Target, a bacterial bifunctional deaminase-reductase C-terminal domain-containing protein: MAKVVLSFSMSLDGYIAGPNVSVRDGMGVGGERLHEWMFASSGTKAGDGSYSSTEAQDAAEIDLAFSTVGATIVGRRTYDVGLQHWNDTPYPVPSFVLTHNPKPEQQMKSASFRFVTDGVESAVRQACEAAGDKDVVVMGASAAQQVLRAGLADVIRVQVVSVLLGGGTRLFDRLGDAQIELARTRVVTASPGVTHLEFNVINQA

Starting binder, a nanobody: QLQLVESGGGLVQAGGSMRLSCAASRNVIYLITGWHRQAPGKQRELVAKILRGTISYADSVKGRFTISRDNTKNTVYLQMNSLKVEDTAVYYCAAFNLFSLKAYWGQGTQVTVSS

The two are predicted to dock like this:
Amino acid sequence: MAKVVLSFSMSLDGYIAGPNVSVRDGMGVGGERLHEWMFASSGTKAGDGSYSSTEAQDAAEIDLAFSTVGATIVGRRTYDVGLQHWNDTPYPVPSFVLTHNPKPEQQMKSASFRFVTDGVESAVRQACEAAGDKDVVVMGASAAQQVLRAGLADVIRVQVVSVLLGGGTRLFDRLGDAQIELARTRVVTASPGVTHLEFNVINQA
Amino acid sequence: QLQLVESGGGLVQAGGSMRLSCAASRNVIYLITGWHRQAPGKQRELVAKILRGTISYADSVKGRFTISRDNTKNTVYLQMNSLKVEDTAVYYCAAFNLFSLKAYWGQGTQVTVSS
Repeated sequence: MAKVVLSFSMSLDGYIAGPNVSVRDGMGVGGERLHEWMFASSGTKAGDGSYSSTEAQDAAEIDLAFSTVGATIVGRRTYDVGLQHWNDTPYPVPSFVLTHNPKPEQQMKSASFRFVTDGVESAVRQACEAAGDKDVVVMGASAAQQVLRAGLADVIRVQVVSVLLGGGTRLFDRLGDAQIELARTRVVTASPGVTHLEFNVINQA
Repeated sequence: QLQLVESGGGLVQAGGSMRLSCAASRNVIYLITGWHRQAPGKQRELVAKILRGTISYADSVKGRFTISRDNTKNTVYLQMNSLKVEDTAVYYCAAFNLFSLKAYWGQGTQVTVSS
């Protein structure tokens, strides 16, 4: 059963990137700290370059993310910044770019980008269709905020990194006037540098 | 595709020094790069890492090991001084792309420290 998942590494103070994100500095000032826990892990020696953590539980969280994705929804800014670094789609599955400015479908080595200009509901519908029984992962703060405001998120999965950034791109911002209720489903505390949290979103639309 | 090839390992007496090299098949300046090690019967552990000039070390090697990078040669180095028997391990060069979340690993080089 496909679920719409917000999946992010973030600082304890809620940032997913540092200040001054640009094409040249795609994580912003200090934002690379949010992913360093993945480098500290013990790796597999498989030929495909897969990554892991130094703790089996951290490794399992990374493997879960990659094994369950069937499609992505990506904000236009995240697409613009990330494309040169991926040299492909961010996952080997279809990606749907939320944008106001149309662009022809862009075929990459692993999969394609489709540009959606008619709103977040359309992007979610198309991504869920493409994902089949697998999950739709939302990438980028603006896309996540739109999905949450529309009541279309099913799961929030966050890796809370043991750092305060003090600025940058805040994940949970501009959510509207209503509170969004969450039910905690999972907590994983393996290495001291990161805490893995998962919540079901209780949609009351 | 990124390939990493380690060199410089071997046998050394305790108190000695050794320098490991990791040649990358292309530019790695925007990747986290560094070294992990795995002693017999133990889990692989981070030893040292470098990103854009920011360097960190495992506590067990601080003051003895120095990581550096020559961007003109796409090569990452680990200078290991005052070696101890407990430093005996296979040392792996690694790189990590922060955007694709892909990790790249060398095949490893054996370092054996004898008393």

The site centres on a target helix carrying Glu32, His35, Glu36, Met38 and Phe39, with the loop around Met27 and the His85–Trp86 pair nearby. Binder Ile32, His36, Leu46, Lys49, Ala94 and Phe96 gather around target Phe39. In CDR2, binder Lys49 and Arg52 form salt bridges to target Glu36 and Asp25, respectively. Numbering is sequential along each chain, not by an antibody scheme.

Nothing here has been made or assayed; structures and binding effects alike are computed. Each mutant is one edit to the current lead, initially the starting binder.

If p.Ala95Tyr is made in CDR3, binding to the target is likely to be comparable. Tyrosine, like alanine, only grazes target Phe39, so the added ring appears to find little to bury against. The edit is not kept.

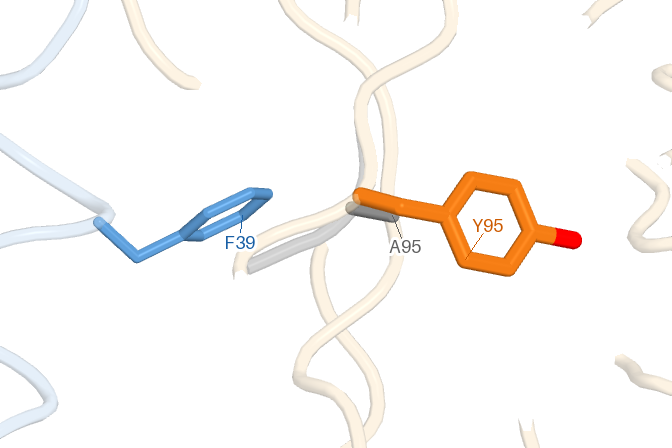
Binder p.Ala95Tyr near target Phe39, with the old side chain gray, the new one orange and the target blue. Throughout, dashed lines are the polar contacts of just the one model drawn; a bond that most other predictions lack is treated as absent in the text.

p.Lys102Arg in CDR3 vs. the current lead: predicted stronger. Lysine has no stable partner, while arginine just reaches target Pro92. Its broader guanidinium group keeps the positive charge, but so light a contact hardly explains the gain. The edit is carried forward.

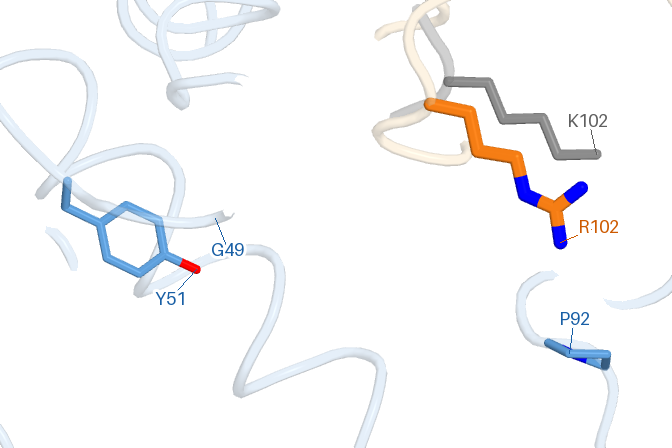
Binder p.Lys102Arg with target Gly49, Tyr51 and Pro92.

Where p.Leu101Pro is made in CDR3, predicted affinity slips. Leucine lies against target Met38 and Phe66; proline keeps Phe66 but trades Met38 for Tyr91. The compact ring probably cannot replace leucine's hydrophobic reach toward the helix. Leucine stays.

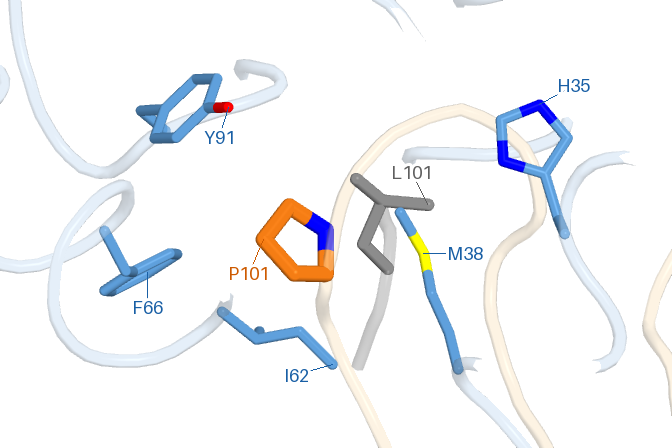
Binder p.Leu101Pro with target His35, Met38, Ile62, Phe66 and Tyr91.

If p.Asn97Thr is made in CDR3, binding is likely to be far poorer. Asparagine hydrogen-bonds to the backbone of target His85. The shorter, branched threonine may miss that bond, but the mutant cannot be placed reliably, so its contacts are unknown. The edit is dropped.

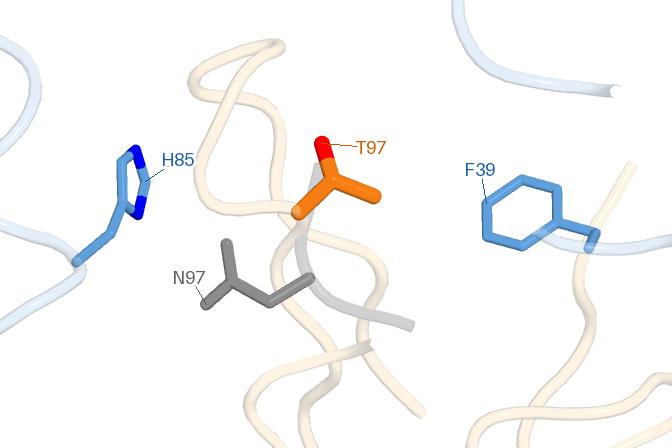
Binder p.Asn97Thr with target Phe39 and His85.

p.Ala103Val in CDR3 vs. the current lead: predicted equivalent. Alanine brushes target Ser42, and the larger valine rests against it, while binder Phe96 picks up target His35. The added packing brings no clear benefit, and the current lead stands.

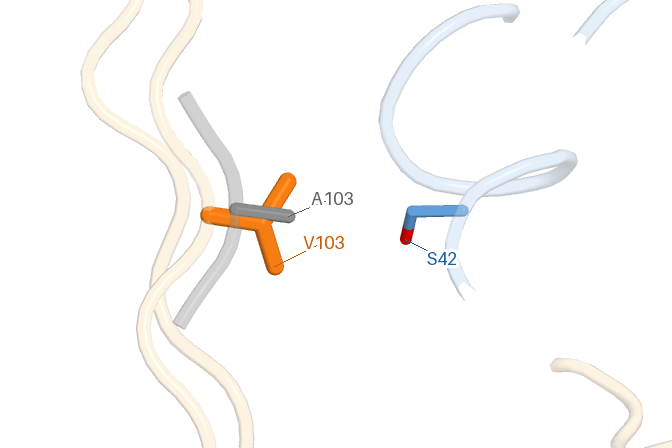
Binder p.Ala103Val with target Ser42.

Where p.Arg52Lys is made in CDR2, modelled affinity is preserved. Lysine retains the salt bridge to target Asp25 and adds one to target Glu32. Either cation seems to suit this acidic patch, and arginine remains.

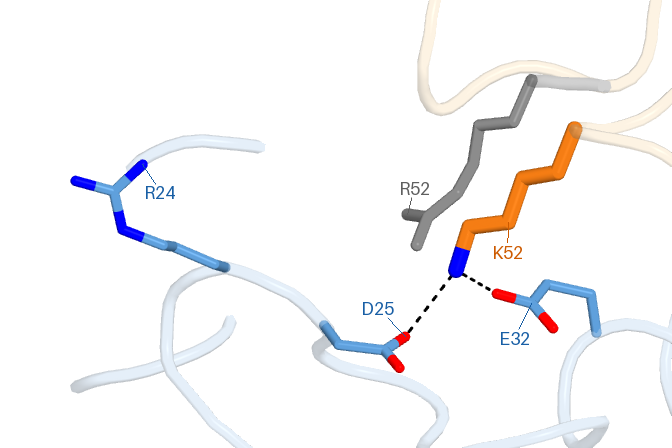
Binder p.Arg52Lys with target Arg24, Asp25 and Glu32.

If p.Leu98Pro is made in CDR3, binding is likely to be better. Leucine contacts target Met27, Glu32 and His35; proline keeps the first two and engages His35 through a backbone hydrogen bond. Binder Tyr30 settles on target Arg24 and Asp25, and binder Arg52 gains a salt bridge to target Glu32, although backbone-mediated bonds from CDR3 to target His85 and Trp86 go. Proline restricts the backbone and may hold the loop in a favorable shape. This becomes the current lead.

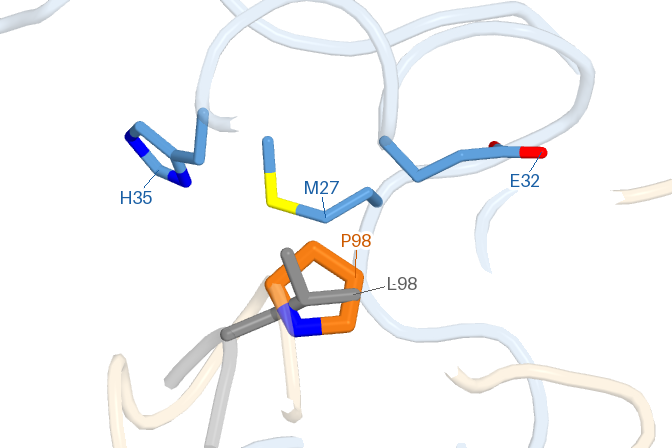
Binder p.Leu98Pro with target Met27, Glu32 and His35.

p.Leu101Pro vs. the current lead, which now carries Pro98: predicted far weaker. Leucine's packing against target His35 and Met38 gives way to contact with target Tyr91. The binder shifts, and its Ile32 leaves target Glu36, suggesting that leucine helps seat it on the helix. The edit is discarded.

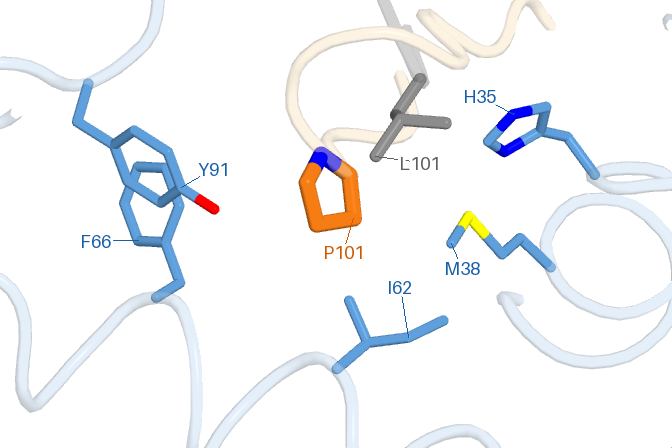
Binder p.Leu101Pro beside target His35, Met38, Ile62, Phe66 and Tyr91.

Where p.Ala103Val is made on this newer lead, predicted affinity climbs. Alanine here has no lasting contact, whereas valine meets target Ser42, and binder Gln43 gains a hydrogen bond to target Ser53. The same Ser42 contact brings no gain in the earlier background, so its value may depend on the loop shape with binder Pro98. Valine joins the current lead.

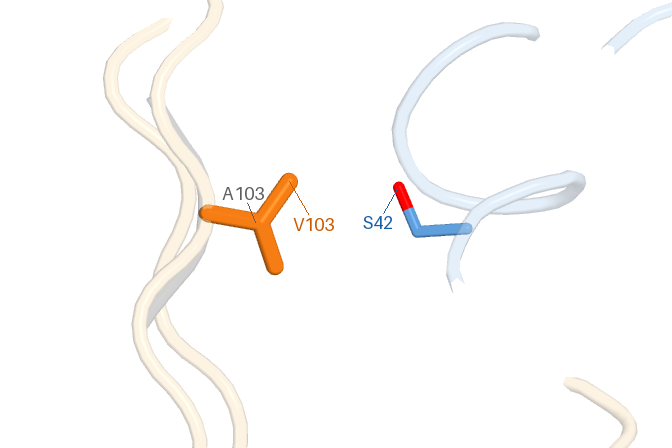
Binder p.Ala103Val beside target Ser42.

If p.Leu101Pro is made with binder Val103 also present, binding is likely to be far poorer. Firm packing against target His35 and Met38 dwindles to glancing contact with target Met38, Ile62, Phe66 and Tyr91. The backbone-mediated bonds to target His85 and Trp86 return but evidently do not compensate. Leucine is retained.

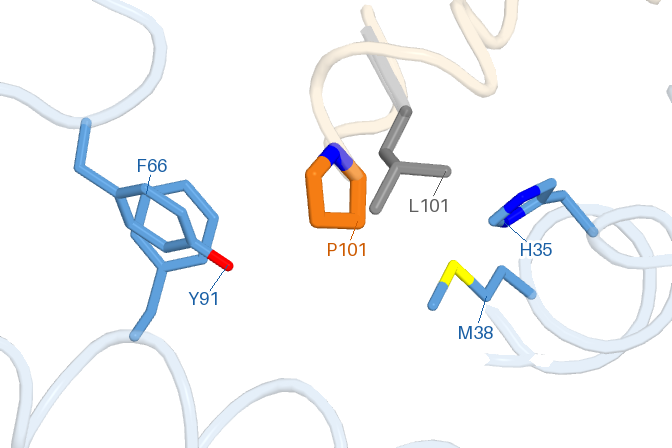
Binder p.Leu101Pro with target His35, Met38, Phe66 and Tyr91.

p.Leu101Gln vs. the current lead: predicted far weaker. Glutamine leaves target His35 and Met38 for target Thr78, and the binder moves. Since a flexible polar residue also fares badly, proline's rigidity cannot be the whole explanation; the likely shared cause is loss of leucine's hydrophobic fit. The current lead is unchanged.

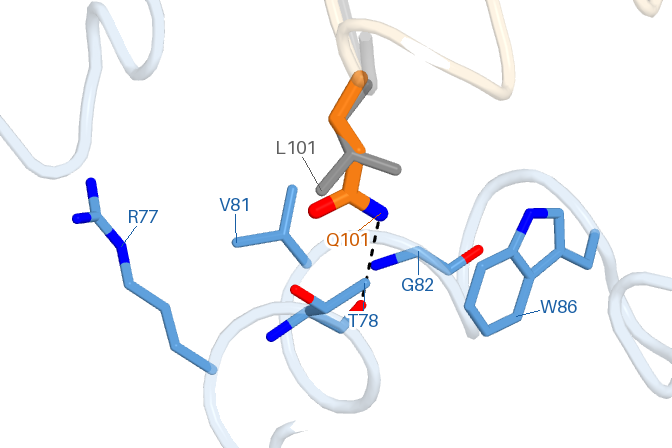
Binder p.Leu101Gln, with the old binder overlaid on the new pose, near target Arg77, Thr78, Val81, Gly82 and Trp86.

Where p.Phe96Leu is made in CDR3, computed affinity is preserved. Leucine covers the same target His35, Met38 and Phe39, so aromaticity appears dispensable. The bond from binder Gln43 to target Ser53 disappears without evident cost. Phenylalanine stays.

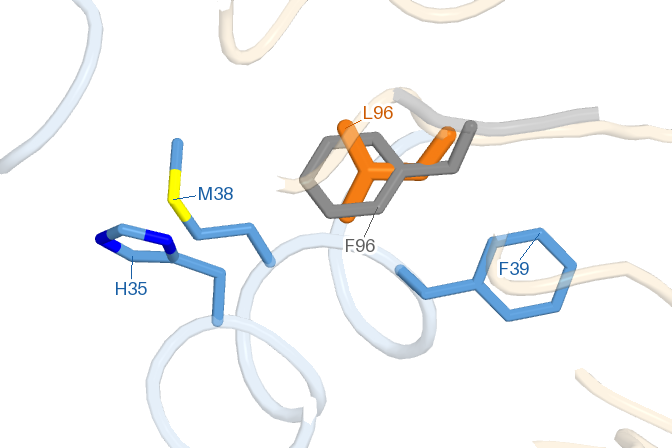
Binder p.Phe96Leu with target His35, Met38 and Phe39.

If p.Phe96Val is made, binding is likely to be much poorer. Valine keeps target Met38 and Phe39 but loses His35. The binder repositions, breaking the bond from its Asn97 to target His85. Valine is probably too short to span the surface that phenylalanine and leucine cover, and it is not kept.

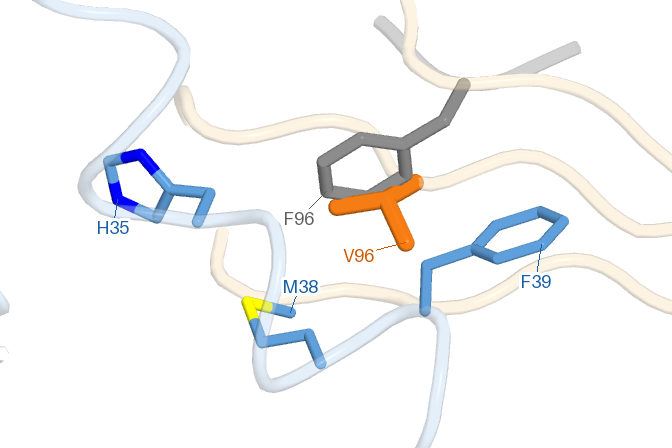
Binder p.Phe96Val with target His35, Met38 and Phe39.

p.Thr33Trp in CDR1 vs. the current lead: predicted far weaker. Both residues merely skim target Phe39, but binder His36 and Gln43 lose their hydrogen bonds to the backbone of target Phe39 and Thr44, respectively. The bulky indole may disturb neighbouring binder residues and so act indirectly. Threonine remains.

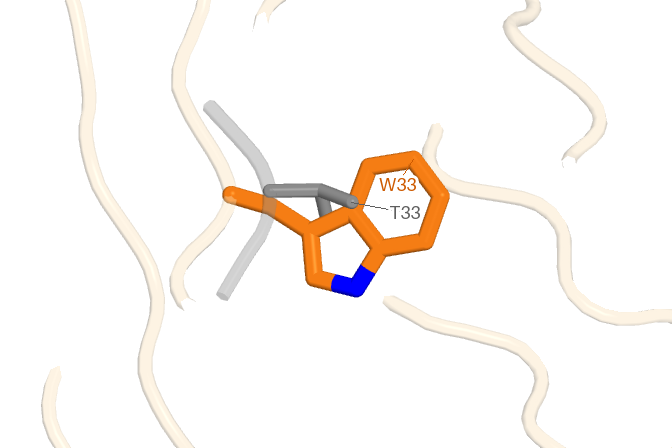
Binder p.Thr33Trp, with no target residue near enough to draw.

Where p.Tyr30His is made in CDR1, affinity is expected to hold. Tyrosine lies along target Arg24 and Asp25, while the smaller histidine only grazes Arg24. This packing therefore seems to contribute little. The edit is not adopted.

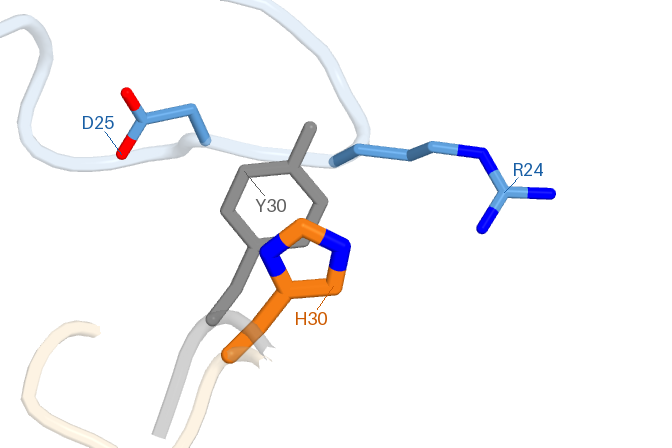
Binder p.Tyr30His with target Arg24 and Asp25.

If p.Phe96Pro is made, binding is likely to be far poorer. Proline keeps target His35 and Phe39 but exchanges Met38 for Met27. The pose changes, with binder Leu46 leaving target Phe39 and binder Ile32 leaving target Glu36. As with valine, a small side chain apparently cannot cover the whole helical patch. The edit is dropped.

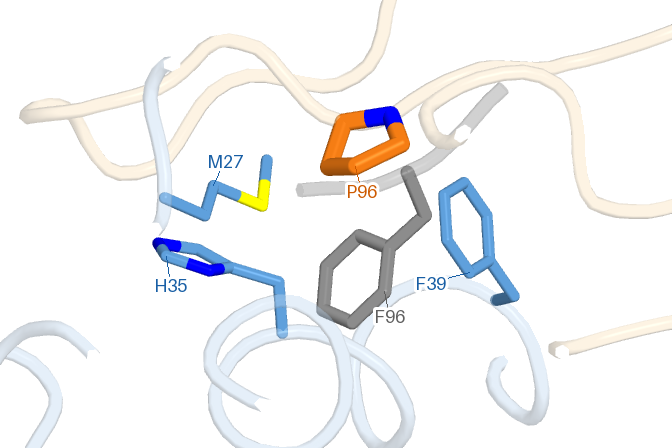
Binder p.Phe96Pro, with the old binder overlaid on the new pose, near target Met27, His35 and Phe39.

The best design overall carries p.Leu98Pro, p.Lys102Arg and p.Ala103Val, all in CDR3. It is predicted to bind far better than the starting binder, with moderate confidence in the modelled interface.

Final binder: QLQLVESGGGLVQAGGSMRLSCAASRNVIYLITGWHRQAPGKQRELVAKILRGTISYADSVKGRFTISRDNTKNTVYLQMNSLKVEDTAVYYCAAFNPFSLRVYWGQGTQVTVSS

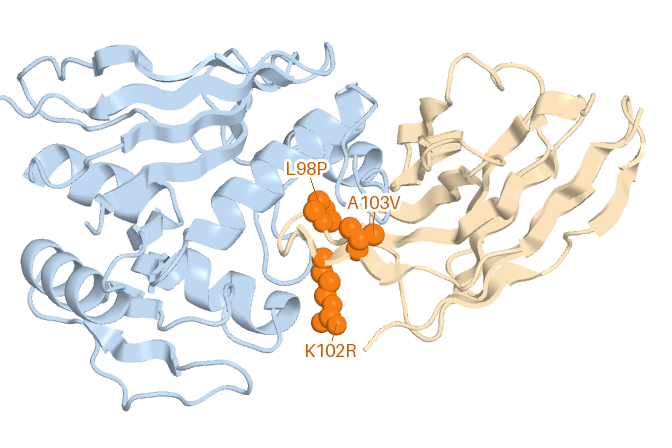
The final complex, with the target pale blue, the binder pale orange and the side chains that differ from the start as orange spheres.

The predictions favor a binder that covers target His35, Met38 and Phe39 with hydrophobic side chains of sufficient reach: phenylalanine or leucine at binder position 96, and leucine at 101. Around that core, they favor binder Asn97 for hydrogen bonding to target His85, proline at 98, arginine at 102 and, once Pro98 is present, valine at 103 against target Ser42. Arginine and lysine serve equally at binder position 52, facing target Asp25 and Glu32. Binder His36, Leu46, Lys49 and Phe99 also carry the modelled interface, though no edit probes them.

The predictions disfavor valine or proline at binder position 96, threonine at 97, proline or glutamine at 101, and tryptophan at 33. Proline is thus a matter of position: it is favored where the existing target partners are kept, and disfavored where it replaces a large hydrophobic side chain resting on target Met38.